Antibody Fv designs against the Veg protein of Bacillota

Veg target: MAVEKHTTVEDIKHHLEENVGRKVFIRAHKGRRRYLETEGVLVQTYPKLFVVNLDQSNAVRRRSYTYADVLTENVEVTIDNQRVGFN

Starting Fv: VH: EVKLEESGGGLVQPGGSMKLSCAASGFEFELAEMDWVRQSPEKGLEWVAEIENDIDGPAIHYAESVKGRFTVSRDDSKSSVYLQMNSLRAEDTGIYYCSGFLFFYWGQGTLVTVSA VL: QVVLTQSPGIMSASPGEKVTITCSASSSLWNVYWFQQKPGTSPKLWIYSTSFLESGVPARFRGSGSGTSYSLTISRMEAEDAATYYCQQQSEYPFTFGGGTKLEIK

Computed backbone of the complex, before any changes:
Amino acid sequence: MAVEKHTTVEDIKHHLEENVGRKVFIRAHKGRRRYLETEGVLVQTYPKLFVVNLDQSNAVRRRSYTYADVLTENVEVTIDNQRVGFN
Amino acid sequence: EVKLEESGGGLVQPGGSMKLSCAASGFEFELAEMDWVRQSPEKGLEWVAEIENDIDGPAIHYAESVKGRFTVSRDDSKSSVYLQMNSLRAEDTGIYYCSGFLFFYWGQGTLVTVSA
Amino acid sequence: QVVLTQSPGIMSASPGEKVTITCSASSSLWNVYWFQQKPGTSPKLWIYSTSFLESGVPARFRGSGSGTSYSLTISRMEAEDAATYYCQQQSEYPFTFGGGTKLEIK
């Protein structure tokens, strides 16, 4: 029987803190049943949220997301083909 | 510590104009989206506008009730966000709050009264 | 635009009572955000992303829900919890707030 591990907001925060400056892939909801999928760069982390620069249609947009949003899968963050918050 | 401080409110006649300012400190202002939220006894809290800080020019969003009359702007060198309000109506009366970084931070508000 | 309907509009609770405030959305949301406001002060983010408590929020508060139905619960009412609570959606522009629930202490 495998022991189930529970990812926490703090685990996600720590993972992102170690990867500031790295390329990320973001899939985030952009309203009802619509979402954004794009690449970008992890710019900075804060106690409850992080900031990314996202490459959209030859423009760079800046977005903030909470670690809670990553935990609840409202925002999916991938670094080096590893999804943050999932082994 | 984060601080947001609104200013510029006061009494104005219907049809008039007013510009609100919000000065920020304690965080990298250029990384944060900033919002204006107003409050009145009749309507409670009402989101007014958001200005994002995209590198290639800010994305700006407005509540339908203020589109075409209000203009939000920002000056990163002054860590400030502004709300230019034109063609003011009685229903624009309220306390206007500056808020930012996904509404984690709020100022104390500035009162706008639109009355003849 | 998304309409948020809070219920009840006003309620009173005695110390120690369980309190539940609801927020219904006109369409499905990913999350709801709760703000507490006391007279003469600005709103404070209280619960973010449906169920996460902001720093300094007592553990007796809980947020829950999904889809179109969300709630804020206080397991045991305290006098300091008397305030107006607003729900908010950030799933699509324009962002919208509920009408508020004024919670009073008996």

Numbering is sequential along each chain; antibody residues are marked VH or VL, and unmarked residues belong to Veg. Structures and binding changes alike come from a computational model of the interface, not from measurement.

VH covers a strand surface with a hydrophobic patch (Val43, Tyr46, Leu49, Val51) beside a basic run, Arg61 to Arg63. VL meets Lys48 and a helical surface that includes Val9, Ala68, Asp69, Leu71 and Thr72. Each design is compared with the parent sequence, the best one so far.

1. VL Asn31Gln/Glu54Asp is a better predicted binder and becomes the parent sequence. In CDR-L1, VL Asn31 only grazes Asp69, whereas the longer glutamine hydrogen bonds to it. VL Ser49 also gains a bond to Thr66. These gains may outweigh the salt bridges lost from VL position 54 to Lys48 and from VH Asp54 to Arg63.

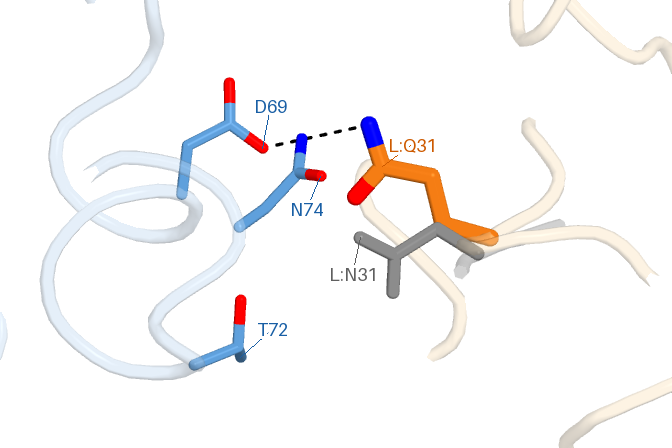
VL Asn31Gln near Asp69, Thr72 and Asn74, with the old side chain gray, the new one orange and target residues blue. Only one of the repeated predictions is pictured each time, with dashes for its possible hydrogen bonds; some don't hold up in repeat predictions, and the text doesn't count them.

2. VH Glu52Asp/Asp54Trp/Phe104Ala with VL Leu53Phe makes predicted binding far weaker. No reliable complex emerges, so any explanation rests on the old contacts. The mutations shorten one CDR-H2 acid and remove another, both paired with the arginine run, and delete the CDR-H3 ring lying against Lys48, Leu49 and Thr66.

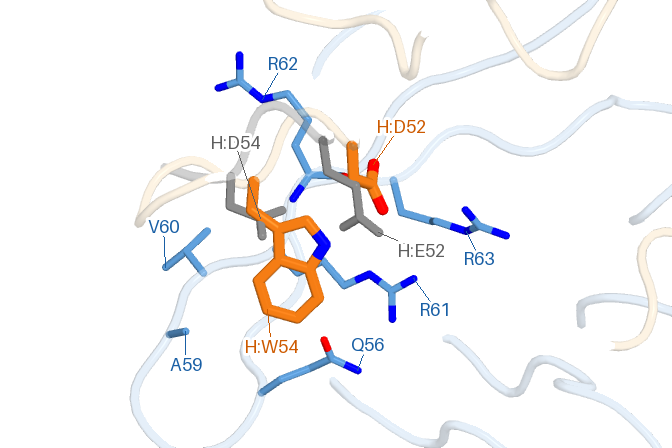
VH Glu52Asp/Asp54Trp beside Arg61, Arg62 and Arg63.

3. VH Phe101Tyr with VL Ser28Gly/Asp54Arg/Ser91Arg is computed to be highly unfavorable, and its placement is uncertain. VH Phe101 sits against Tyr46, Leu49 and Val51, where a hydroxyl may be costly to bury. VL Arg54 could also repel Lys48.

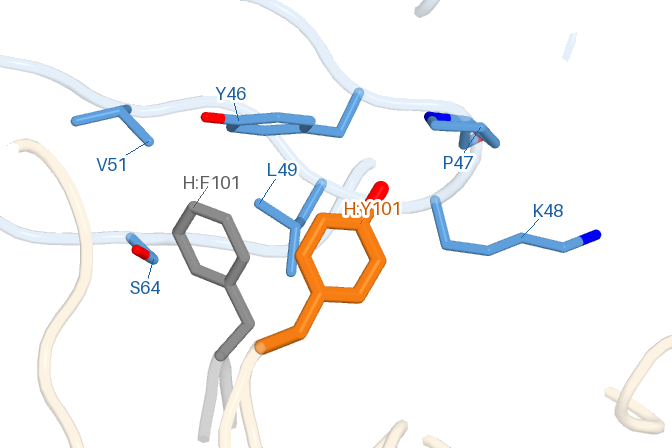
VH Phe101Tyr with Tyr46, Leu49, Val51 and Ser64.

4. With VH Leu31Trp/Ile55Glu/Phe101Trp and VL Phe52Met, predicted affinity decreases. Both tryptophan residues hydrogen bond to Ser64 and VH Glu55 pairs with Arg62, but VH Glu33 loses its Ser64 bond. VL Met52 lacks the phenylalanine's contacts with Leu71 and Thr72. The new polar contacts may not repay the lost packing.

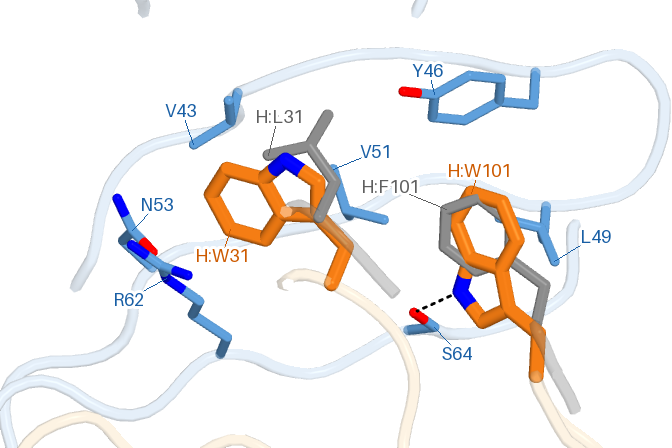
VH Leu31Trp/Phe101Trp with Val43, Tyr46, Leu49, Val51 and Ser64.

5. VH Ile55Val with VL Ser28Arg/Ser49Gln/Phe52His is a much poorer predicted binder. VL Gln49 keeps the serine's hydrogen bonds and adds packing, but VL His52 retains only Ala68 from the helical patch. VH Val55 gives up Asn53 and Arg62. Reduced nonpolar contact in both chains is a plausible cause.

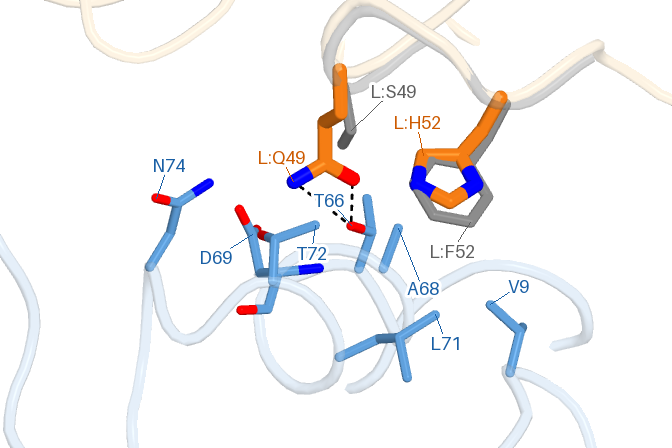
VL Ser49Gln/Phe52His near Val9, Thr66, Ala68, Asp69 and Leu71.

6. VH Leu31Glu/Ala59Val/Leu102Phe/Phe104Leu is far inferior by the score and yields no dependable structure. VH Leu31 in CDR-H1 rests on Val43, Tyr46 and Val51, probably a poor setting for a carboxylate. Reshaping CDR-H3 may also disturb its fit from Ser64 to Thr66.

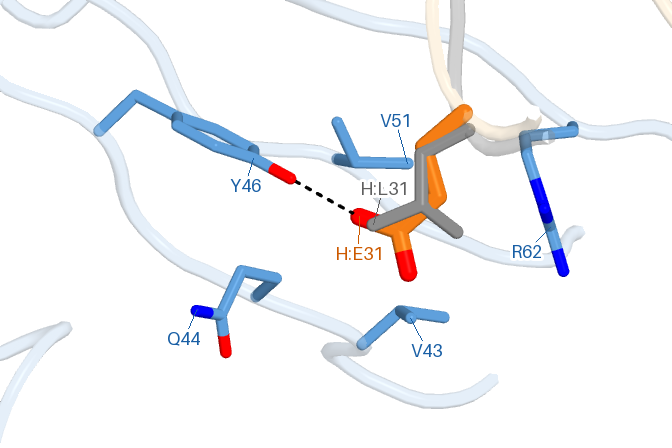
VH Leu31Glu among Val43, Tyr46, Val51 and Arg62.

7. For VH Glu28Pro/Leu31Phe, predicted binding is weaker. Proline trades the glutamate's hydrogen bonds to Gln44 and Tyr46 for packing against Tyr46, while phenylalanine keeps the leucine's partners except Gln44. Neither position now holds Gln44, though that need not be the cause.

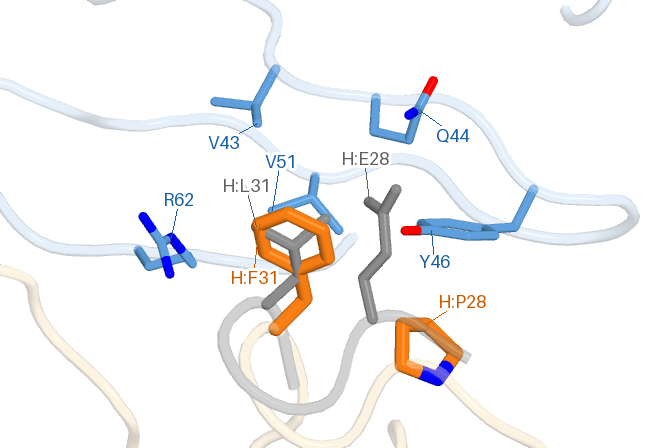
VH Glu28Pro/Leu31Phe near Val43, Gln44 and Tyr46.

8. VH Glu30Asp/Glu33Leu/Glu52Tyr with VL Asp54Gln sharply decreases predicted affinity. The model cannot place this Fv with confidence. Removing the VH Glu33 hydrogen bond to Ser64 and the VH Glu52 salt bridges to Arg61 and Arg63 likely spoils the match to this basic surface.

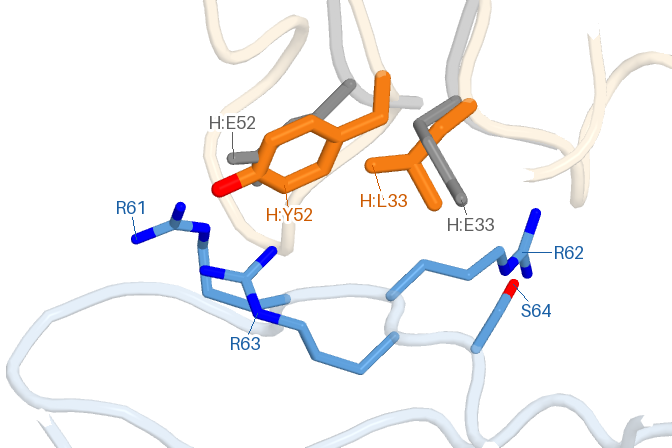
VH Glu33Leu/Glu52Tyr laid onto the parent sequence's pose, beside Arg61, Arg63 and Ser64.

9. VH Glu28Pro with VL Ser91Asp leaves predicted binding about the same, and the parent sequence stays. The proline again lies against Tyr46. In CDR-L3, VL Asp91 turns a marginal contact with Gly31 into packing and a backbone hydrogen bond, while VL Ser49 loses Thr66. Gains and losses appear to cancel.

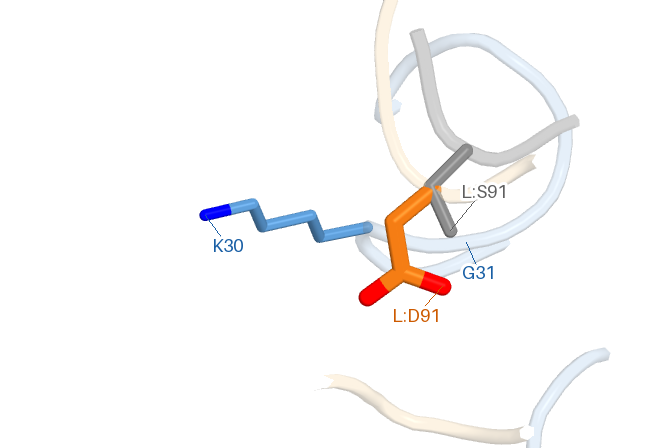
VL Ser91Asp next to Lys30 and Gly31.

10. VH Asp56Tyr with VL Phe52Trp is computed to be unfavorable. The tyrosine still touches Ala59 but lacks the aspartate's hydrogen bond to the Val60 backbone. The tryptophan keeps Val9, Ala68 and Leu71 but not Thr72, so its larger ring finds no new partner. Either mutation could be responsible.

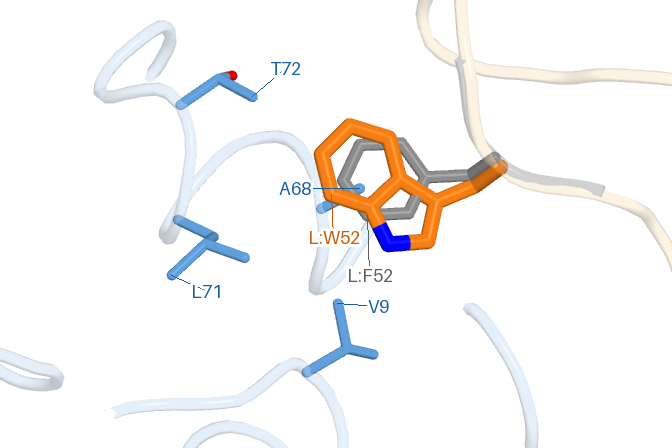
VL Phe52Trp with Val9, Ala68, Leu71 and Thr72.

11. With VH Leu31Phe and VL Ser91Asp, predicted affinity is essentially unchanged, and neither is carried forward. The phenylalanine touches the same residues as the leucine, and the aspartate settles against Gly31. Lost hydrogen bonds to Ser64 and Thr66 may offset any benefit.

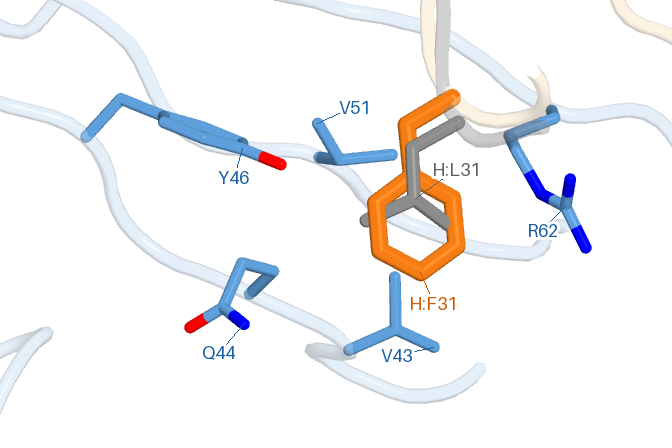
VH Leu31Phe among Val43, Gln44, Tyr46, Val51 and Arg62.

12. VH Glu28Asp/Ile55Val/Phe104Tyr with VL Tyr33Trp is a far poorer predicted binder. VH Asp28 loses Gln44, VH Tyr104 loses Leu49, and VH Val55 loses Asn53, Arg62 and the backbone bond to Val60. VL Trp33 makes no lasting contact. The interface seems to loosen broadly.

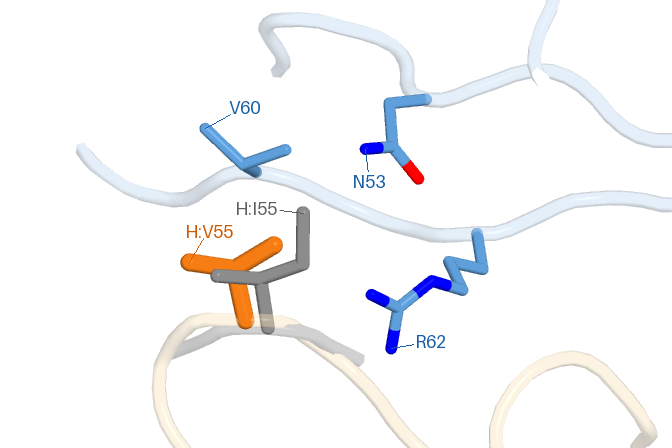
VH Ile55Val near Asn53, Val60 and Arg62.

13. VH Glu30Val/Leu31Phe/Ala32Ser with VL Gln90Lys increases predicted affinity and becomes the parent sequence. VH Val30 keeps the bond to Arg62, which uses its backbone, and VH Phe31 covers the hydrophobic patch without Gln44. The other two mutated residues have no persistent target contact. These local contacts do not explain the gain, which may come from new hydrogen bonds to Thr72 made by VL Trp30 and VL Gln31.

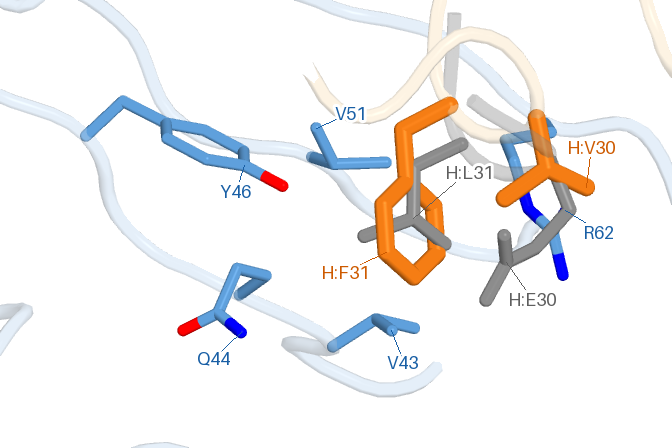
VH Glu30Val/Leu31Phe with Val43, Tyr46, Val51 and Arg62.

14. VH Glu28Pro/Gly57Glu/Pro58Arg/Phe103Tyr is superior by the score and is carried forward. VH Glu57 gains a backbone hydrogen bond to Arg61 and brings another acid near the arginines, which may help, although VH Ile55 loses its bond to Val60. VH Pro28 keeps the Tyr46 packing without the hydrogen bond, VH Arg58 only brushes Arg61, and VH Tyr103 has no stable partner on Veg.

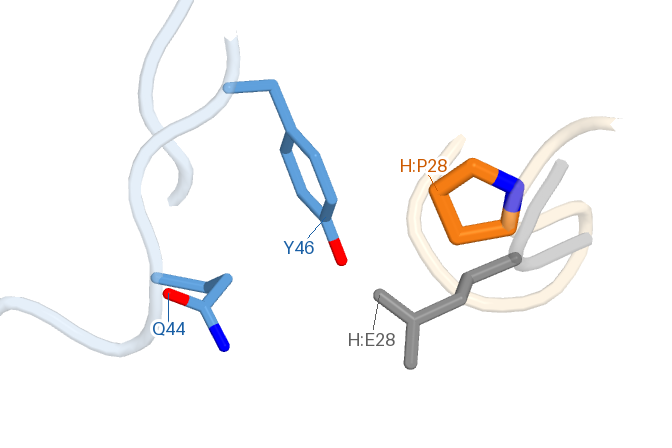
VH Glu28Pro beside Gln44 and Tyr46.

15. For VH Ile55Phe/Phe101Tyr with VL Trp30Phe/Ser55Tyr, predicted binding is much weaker, and the binding mode is unresolved. In the parent sequence, VL Trp30 spans His29, Glu73 and Asn74, which a smaller ring may not manage. The other mutations put at risk the packing on Arg62, the hydrophobic patch and the VL Ser55 bond to Lys48.

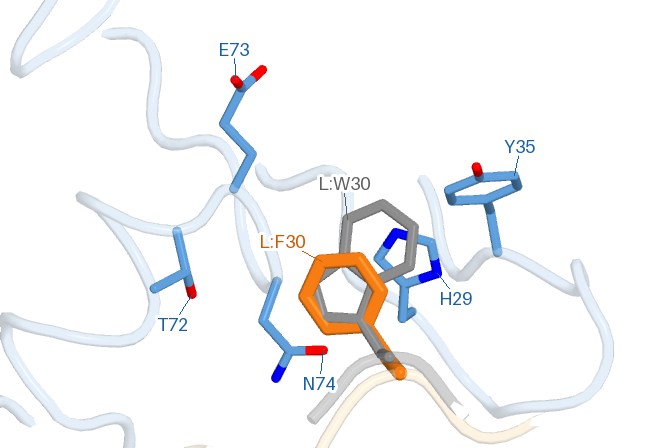
VL Trp30Phe near His29, Thr72, Glu73 and Asn74.

Design 14 is the best overall, a far better predicted binder than the start, with a confidently modelled interface. It combines the mutations of designs 1, 13 and 14.

Final Fv: VH: EVKLEESGGGLVQPGGSMKLSCAASGFPFVFSEMDWVRQSPEKGLEWVAEIENDIDERAIHYAESVKGRFTVSRDDSKSSVYLQMNSLRAEDTGIYYCSGFLYFYWGQGTLVTVSA VL: QVVLTQSPGIMSASPGEKVTITCSASSSLWQVYWFQQKPGTSPKLWIYSTSFLDSGVPARFRGSGSGTSYSLTISRMEAEDAATYYCQQKSEYPFTFGGGTKLEIK

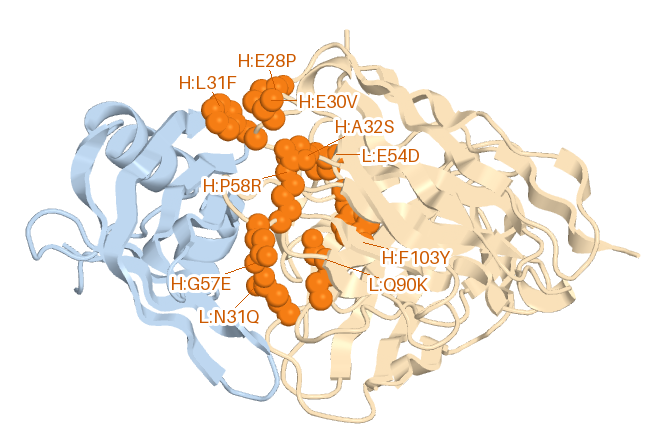
The final complex, with Veg pale blue, the Fv pale orange and side chains that differ from the start as orange spheres.

The predictions favor hydrophobic side chains on the strand surface: leucine or phenylalanine at VH 31, together with VH Phe101, VH Leu102 and VH Phe104. Along the arginine run they favor acids at VH 52, 54 and 56, and possibly 57, with VH Ile55 against Arg62. On the helical side, they favor VL Phe52 on Val9, Ala68 and Leu71, the broad ring of VL Trp30, and hydrogen bond donors at VL 31 and 49 for Asp69. VL Asp54 and VL Ser55 provide polar partners for Lys48.

They disfavor stripping acids from CDR-H2 or placing a charge on the hydrophobic patch. Every design that replaces VH Ile55, VH Phe101, VH Phe104 or VL Phe52 is a poorer predicted binder, even with a similar side chain, though no mutation is tested alone. VH Glu28Pro and VH Leu31Phe each occur in unfavorable, neutral and favorable designs, so they are best judged with the mutations that accompany them.